# Editing a minibinder against an inosine/xanthosine triphosphatase

The starting design is a 63-residue minibinder that lays one strand alongside a strand of its target, a probable inosine/xanthosine triphosphatase from Thermoprotei.

Starting design: GTTEPVSVEPYRLRSGADDDPDYDTALVVTVRTTTDDDGNVTIEITFRRQKVPRGQWQFVLQR

Target: MLVCTGTKNPSKIAGIKDAFLEFYDEVRILGVEPPSDLPPQPFGIEEIISGAKKRAFSAISTSDECEFGVGVEAGLFEVHGTFYDVQIAYVVNRKGEGWFGFSPSFAIPKLFSDGILSGKYRELEEVADSHFKTKEVGEKGGVIKVLSKGKVSREDLTYYAVISALIPFQNKELYL

Predicted structure:
Amino acid sequence: MLVCTGTKNPSKIAGIKDAFLEFYDEVRILGVEPPSDLPPQPFGIEEIISGAKKRAFSAISTSDECEFGVGVEAGLFEVHGTFYDVQIAYVVNRKGEGWFGFSPSFAIPKLFSDGILSGKYRELEEVADSHFKTKEVGEKGGVIKVLSKGKVSREDLTYYAVISALIPFQNKELYL
Amino acid sequence: GTTEPVSVEPYRLRSGADDDPDYDTALVVTVRTTTDDDGNVTIEITFRRQKVPRGQWQFVLQR
Repeated sequence: MLVCTGTKNPSKIAGIKDAFLEFYDEVRILGVEPPSDLPPQPFGIEEIISGAKKRAFSAISTSDECEFGVGVEAGLFEVHGTFYDVQIAYVVNRKGEGWFGFSPSFAIPKLFSDGILSGKYRELEEVADSHFKTKEVGEKGGVIKVLSKGKVSREDLTYYAVISALIPFQNKELYL
Repeated sequence: GTTEPVSVEPYRLRSGADDDPDYDTALVVTVRTTTDDDGNVTIEITFRRQKVPRGQWQFVLQR
């Protein structure tokens, strides 16, 4: 089966692959350039969901052979003054049937959210790279890998978001 | 497409659902690269899980 993804990020592709392989013995992945109009740091669930959908629909539109379009978007949402990071997946088939999946979320340091809200930094990875004196943290397991002391990676979060979005496709009788 | 390298390596599902006393699981990876008339490059990666009898499989990657 051909799975078309609205990302070329290796960490996201690896998570998507692992999630699909839980239910399918063979997966072909086509990574495409994401839409150019996505915000660099989505704020609020609605922006994250919108980005995930745009990525998924852009991807499935690349080829008539795409059986699934997958979009994965990370962003921040606020709960009682604290910001949380989450990855949200949208998985859509050729019939236009689509479902969201949410990764575990985690609180980010106030110092980091303040750095983004003030306009000093454009996105979470930039703040983390500056603070930890790292380079391209997003390509090396993400902010969560640094903050979790190596226990959880961004790839793990992508896996959980995508496998969660796949649940309805495994239970068509219950979700139709 | 041009070159299709094949990789065969040990693999485990994150869920552990493929744990089996009699079988190992291998991940077979193939890559297809295509260039269109405008010079745009498309890369397709195929991932296939293959059960192999424990102790009876070998690398098929060559060349």

On the binder's third strand, I45, F47 and R49 form backbone hydrogen bonds with target I29, V27 and D25, respectively. A binder loop carrying Y11, L13, R14 and S15 rests against the target's helices, where it meets L21, Y159 and the acidic D18, E22, E155 and D156.

All structures and outcomes here are computed predictions, not experimental results. Edits are always to the binder, and each variant is compared with its parent, the best design so far.

## A26V/Q50E

Is this variant predicted to bind more strongly than the parent, or more weakly? Far more strongly.

Neither position 26, on the second strand, nor 50, on the third, holds a steady target contact before or after. Elsewhere, binder E44 gains packing against target L30, binder F47 against target V27, and binder R48 forms a salt bridge with target E26. Valine suits strands and may steady the sheet, though the two edits' contributions cannot be separated. Both carry forward.

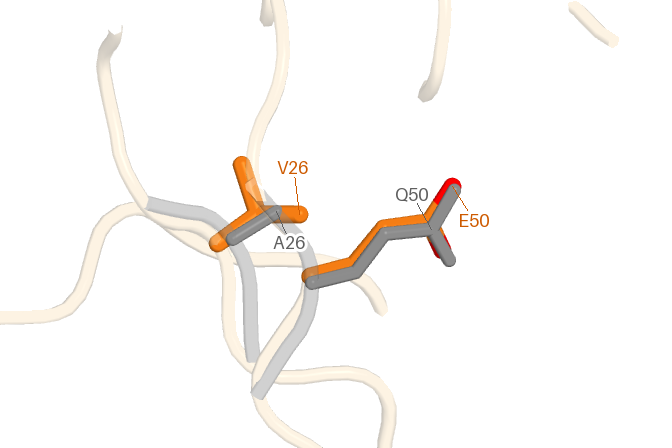
A26V/Q50E, with old side chains gray and new ones orange; target residues, otherwise blue, are too distant to appear. These views use one predicted model apiece and draw its polar contacts as dashes; some don't hold up in repeat predictions, and the text doesn't count them.

## G1S

Is G1S likely to reinforce the interaction with the target? No, the prediction leaves it as is.

Serine adds a small polar side chain at the start of the first strand, where neither residue keeps contact with the target. The parent stays.

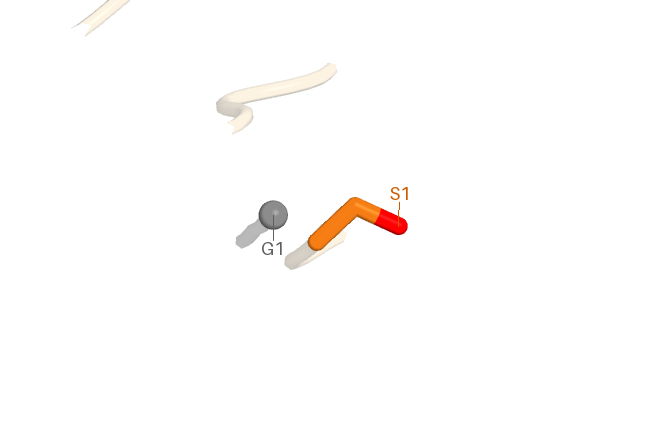
G1S, with no target residue near enough to draw.

## L27I/I43L

What is the predicted verdict on L27I/I43L: tighter, looser or the same binding? About the same.

Before and after, second-strand position 27 only grazes target K17 and L21, and third-strand position 43 grazes target I29, L30 and G31. Exchanging hydrophobic isomers at these margins plausibly changes little. Binder R49 gains packing against target D25 without evident benefit, and neither edit is kept.

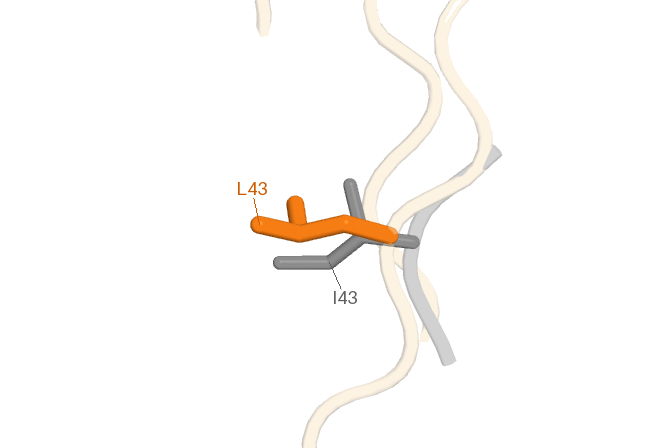
I43L, with no target residue in drawing range.

## P5E

Which better describes the P5E variant, a stronger binder or a weaker one? A stronger one, as modelled.

The contacts do not explain this, since neither residue engages the target steadily. Glutamate restores the backbone NH that proline lacks, which may help the first strand. P5E joins A26V/Q50E in the parent.

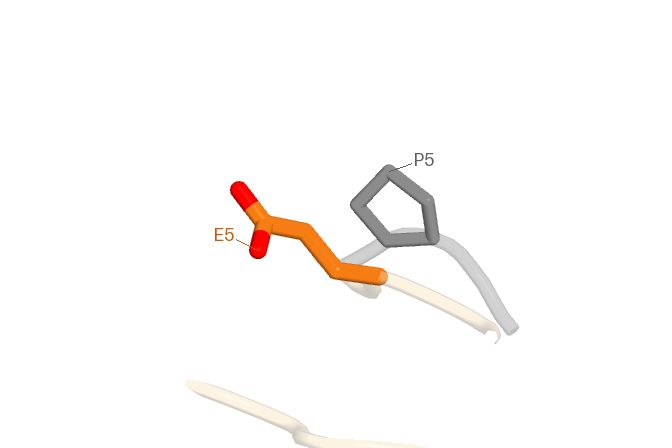
P5E, with the target too distant to show.

## Q62L

Is the interaction likely to be reinforced by Q62L? No, it is expected to stay much as it is.

This loop position near the binder's end has no lasting target contact, whether polar or hydrophobic. Binder R49 picks up packing against target D25, but the edit is not retained.

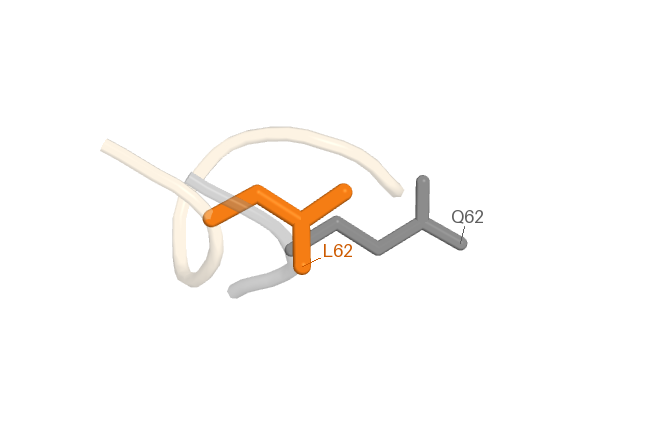
Q62L, with no target residue close enough to appear.

## S7T

Does S7T give tighter, looser or the same computed binding? Looser.

Threonine adds a methyl group on the first strand. Neither it nor serine holds a target contact, so the interface offers no explanation. The parent keeps S7.

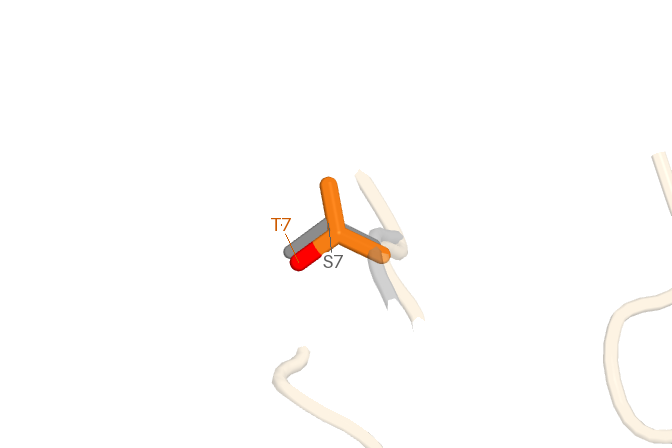
S7T, with the target out of drawing range.

## I43T

Is the I43T variant predicted to be a stronger binder or a weaker one? Neither; it is about equivalent.

Isoleucine brushes target I29 and L30, and the smaller, polar threonine brushes these and G31. Such light contact probably gains little from hydrophobicity. The parent is unchanged.

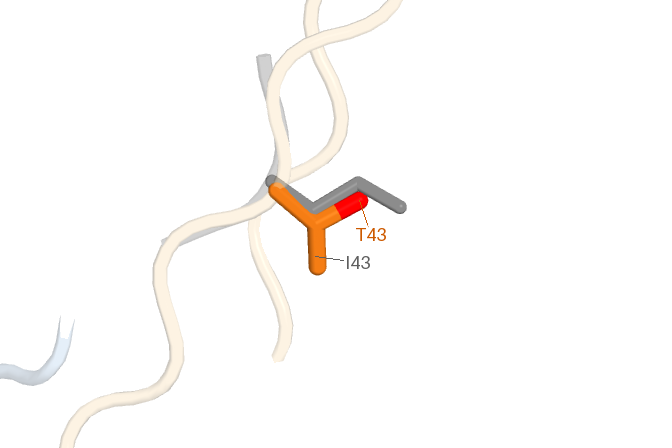
I43T, with no target residue near enough to show.

## I43H

Is I43H expected to reinforce the interaction? No, it is likely left as is.

Histidine's polar ring skims target I29 and L30 just as isoleucine does, suggesting that side-chain shape matters little here. The edit is set aside.

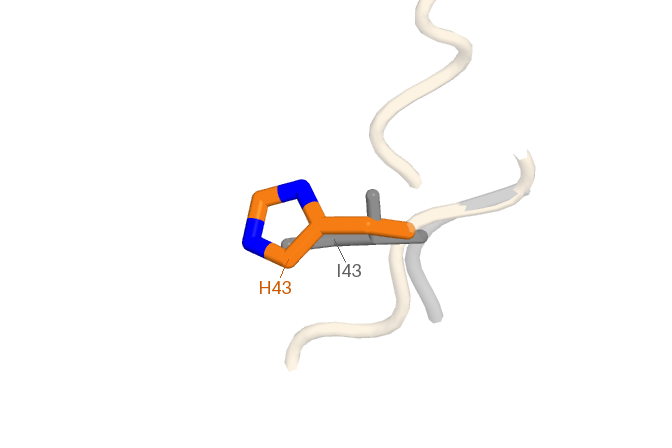
I43H, with the target too far away to draw.

## I43T/Q62L

With I43T and Q62L together, is modelled binding tighter, looser or the same? About the same.

Binder position 43 still only grazes target I29 and L30, and position 62 still has no steady partner. Two individually neutral edits remain neutral together, and neither carries forward.

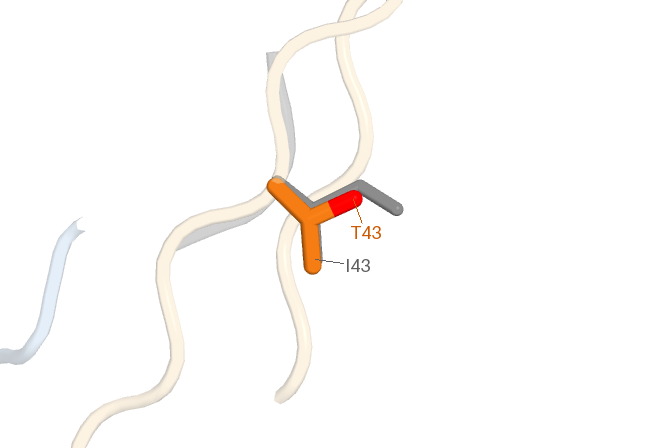
I43T, with no target residue within drawing distance.

## R14V/S15N

Does R14V/S15N make a stronger or a weaker predicted binder? A far weaker one.

In the binder's loop, R14 forms salt bridges with target D18, E155 and D156. Uncharged valine loses all three, though it still lies against target D18 and Y159. S15N trades a side-chain hydrogen bond with target E22 for one with Y159, and binder L13 loses its packing against target L21. Lost charge pairing is a plausible cause, but either edit could contribute. Both are dropped.

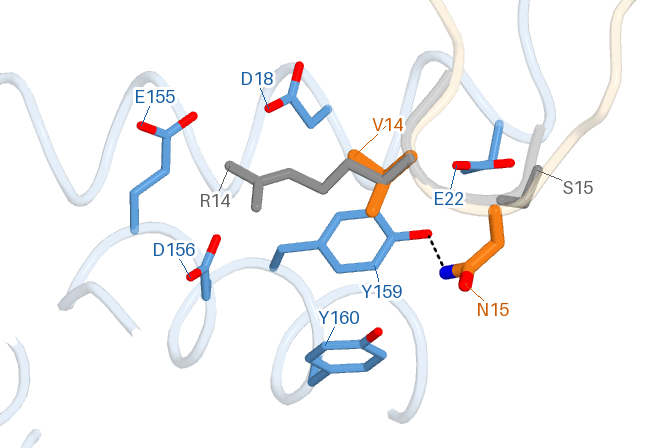
R14V/S15N beside target D18, E22, E155, D156, Y159 and Y160.

## E44P

Is the interaction likely to be reinforced by E44P? No, it is predicted to be undermined.

In the parent's third strand, E44 rests against target R28 and L30 and forms a salt bridge with that arginine. Proline has no charge and only skims target R28, I29 and L30. It may also distort the strand next to binder I45, which pairs with the target's backbone. E44 stays.

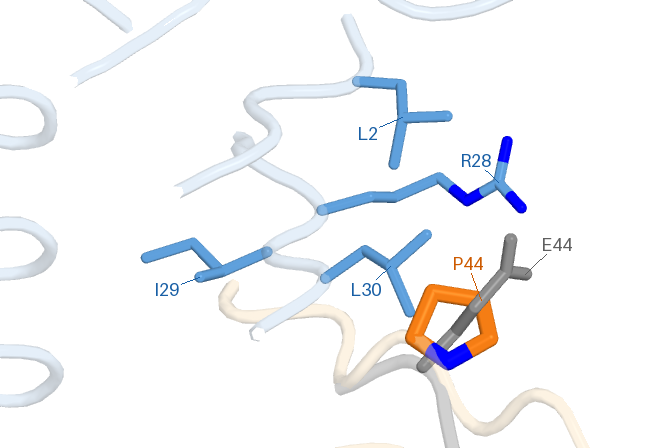
E44P beside target L2, R28, I29 and L30.

## S15M

What is the computed verdict on S15M: tighter, looser or the same? Much looser.

Methionine keeps this loop position's backbone hydrogen bond to target E22 and adds packing against target E22, Y159 and Y160. However, serine's side-chain hydrogen bond to E22 disappears, as does the packing of binder L13 against target L21. A small hydrogen-bonding residue seems to seat the loop better than a long hydrophobic one. The parent retains S15.

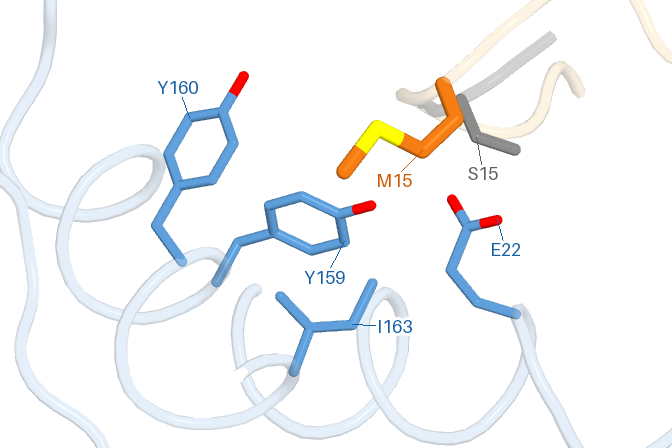
S15M beside target E22, Y159, Y160 and I163.

## F47K

Is the F47K variant expected to be a stronger binder or a weaker one? Far weaker.

The parent's third-strand F47 lies against target K17, V27 and I29. The variant cannot be placed on the target with confidence, so its contacts are unknown. Lysine presumably suits the site poorly, bringing a positive charge to two hydrophobic residues and another lysine. The edit is discarded.

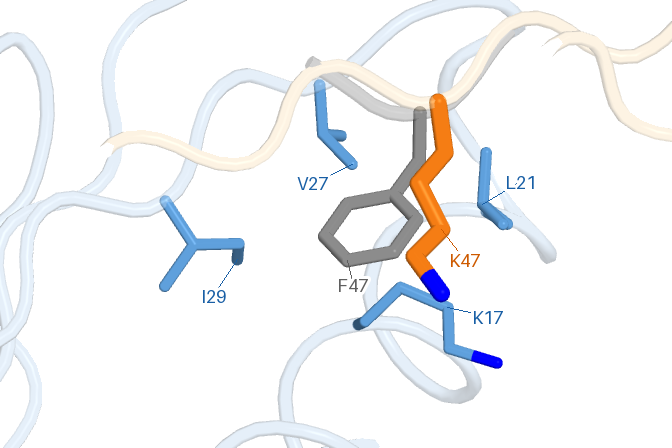
F47K with target K17, L21, V27 and I29.

## R14K/S15R

Is R14K/S15R likely to reinforce the interaction? No, the prediction has it greatly undermined.

In the binder's loop, lysine preserves the salt bridges to target D18 and D156 but loses E155. Arginine at 15 lies against target E22 and Y159 without reproducing serine's side-chain hydrogen bond. Extra positive charge is apparently not enough for this acidic patch, and geometry may matter more. The two edits' effects are not separated, and neither is kept.

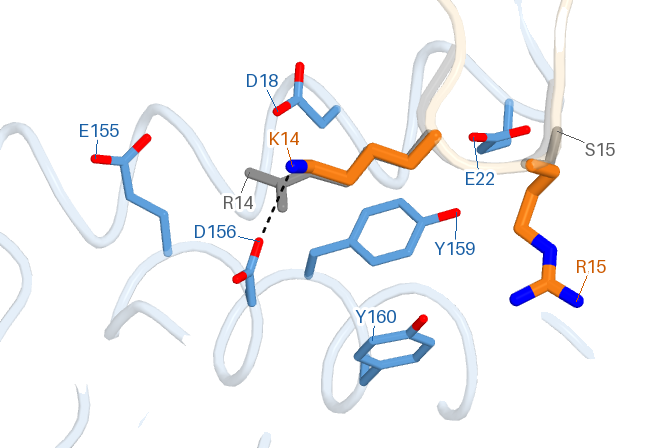
R14K/S15R beside target D18, E22, E155, D156, Y159 and Y160.

## F47T

Is predicted binding with F47T tighter, looser or the same? Much looser.

Threonine maintains strand pairing with target V27 and adds a hydrogen bond to its backbone, but loses the ring's packing against target K17, V27 and I29. Binder E44 and R49 also lose packing against target L30 and L21, respectively, while binder L27 gains it against L21. The new contacts seem a poor substitute for a large hydrophobic side chain. F47 remains.

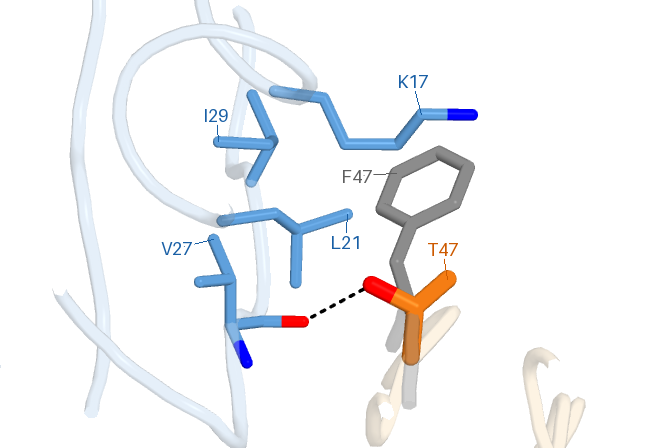
F47T beside target K17, L21, V27 and I29.

## R49F

Which describes the modelled R49F variant, a stronger binder or a weaker one? A much weaker one.

On the third strand, arginine forms a salt bridge with target D25 and rests against target L21. Phenylalanine does neither, keeping only the backbone bond to D25. Binder E44 and F47 also lose packing against target L30 and V27, respectively, suggesting a disturbance along the strand. The parent stands.

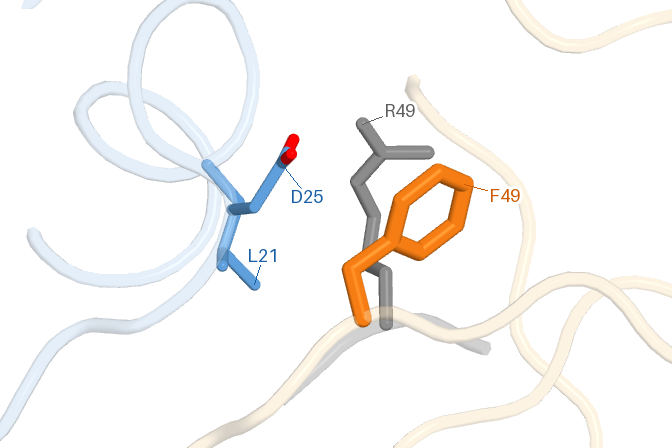
R49F beside target L21 and D25.

## T42F/R49N

Is T42F/R49N expected to reinforce the interaction? No, it is likely undermined severely.

On the third strand, binder T42 grazes target L30, whereas phenylalanine finds no steady contact. The short, neutral N49 keeps the backbone bond to target D25 but loses the salt bridge and the packing against target L21. Binder E44 and F47 lose the same packing as with R49F. That resemblance points toward position 49, though T42F may contribute. Both edits are dropped.

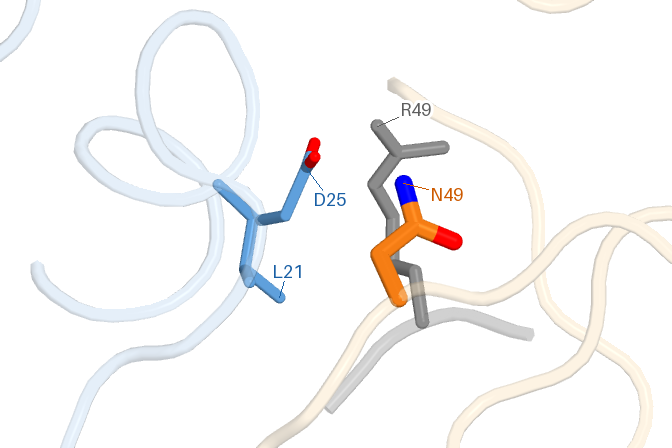
R49N beside target L21 and D25.

## R49I

What is the predicted verdict on R49I: tighter, looser or the same? Looser.

Isoleucine keeps the backbone bond to target D25 and nestles against target L21 and D25, but cannot form the salt bridge. Binder E44 also loses packing against target L30. Preserved contact with L21 may explain why this costs less than R49F. The parent keeps R49.

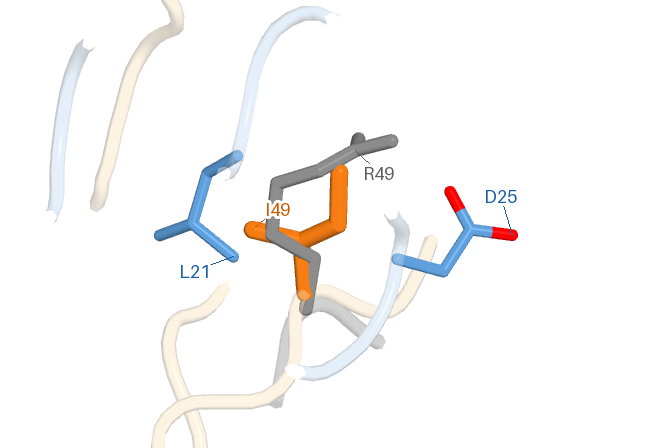
R49I beside target L21 and D25.

## A26V/Q50E/P5E and what the target wants

The best design overall carries these three edits. It has a confidently modelled interface and is predicted to bind far better than the start.

Final design: GTTEEVSVEPYRLRSGADDDPDYDTVLVVTVRTTTDDDGNVTIEITFRREKVPRGQWQFVLQR

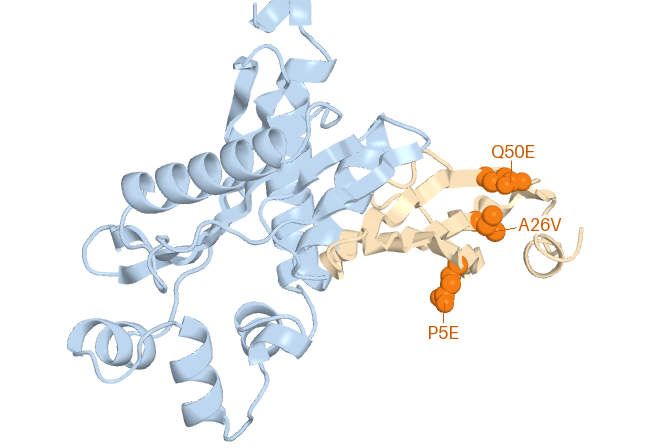
The final complex, with the target pale blue, the binder pale orange and the side chains from P5E, A26V and Q50E as orange spheres.

The predictions favor a binder that pairs its backbone with target D25, V27 and I29 and supports that pairing with matched side chains. Binder position 47 suits a large hydrophobic ring, position 44 a glutamate that meets target R28, and position 49 an arginine that both covers target L21 and pairs with D25. In the binder's loop, alongside the unedited contacts of Y11 and L13, they favor arginine at 14 for target D18, E155 and D156, together with a small serine at 15 for target E22.

Binder positions 1, 27, 43 and 62 tolerate the edits tried. The predicted gains come from E5 and the V26/E50 pair, which lack steady target contacts and may act through the binder's own sheet. The predictions argue against threonine at 7, bulk at 15, proline at 44, a charged or small polar residue at 47, and giving up the salt bridges at 14 or 49.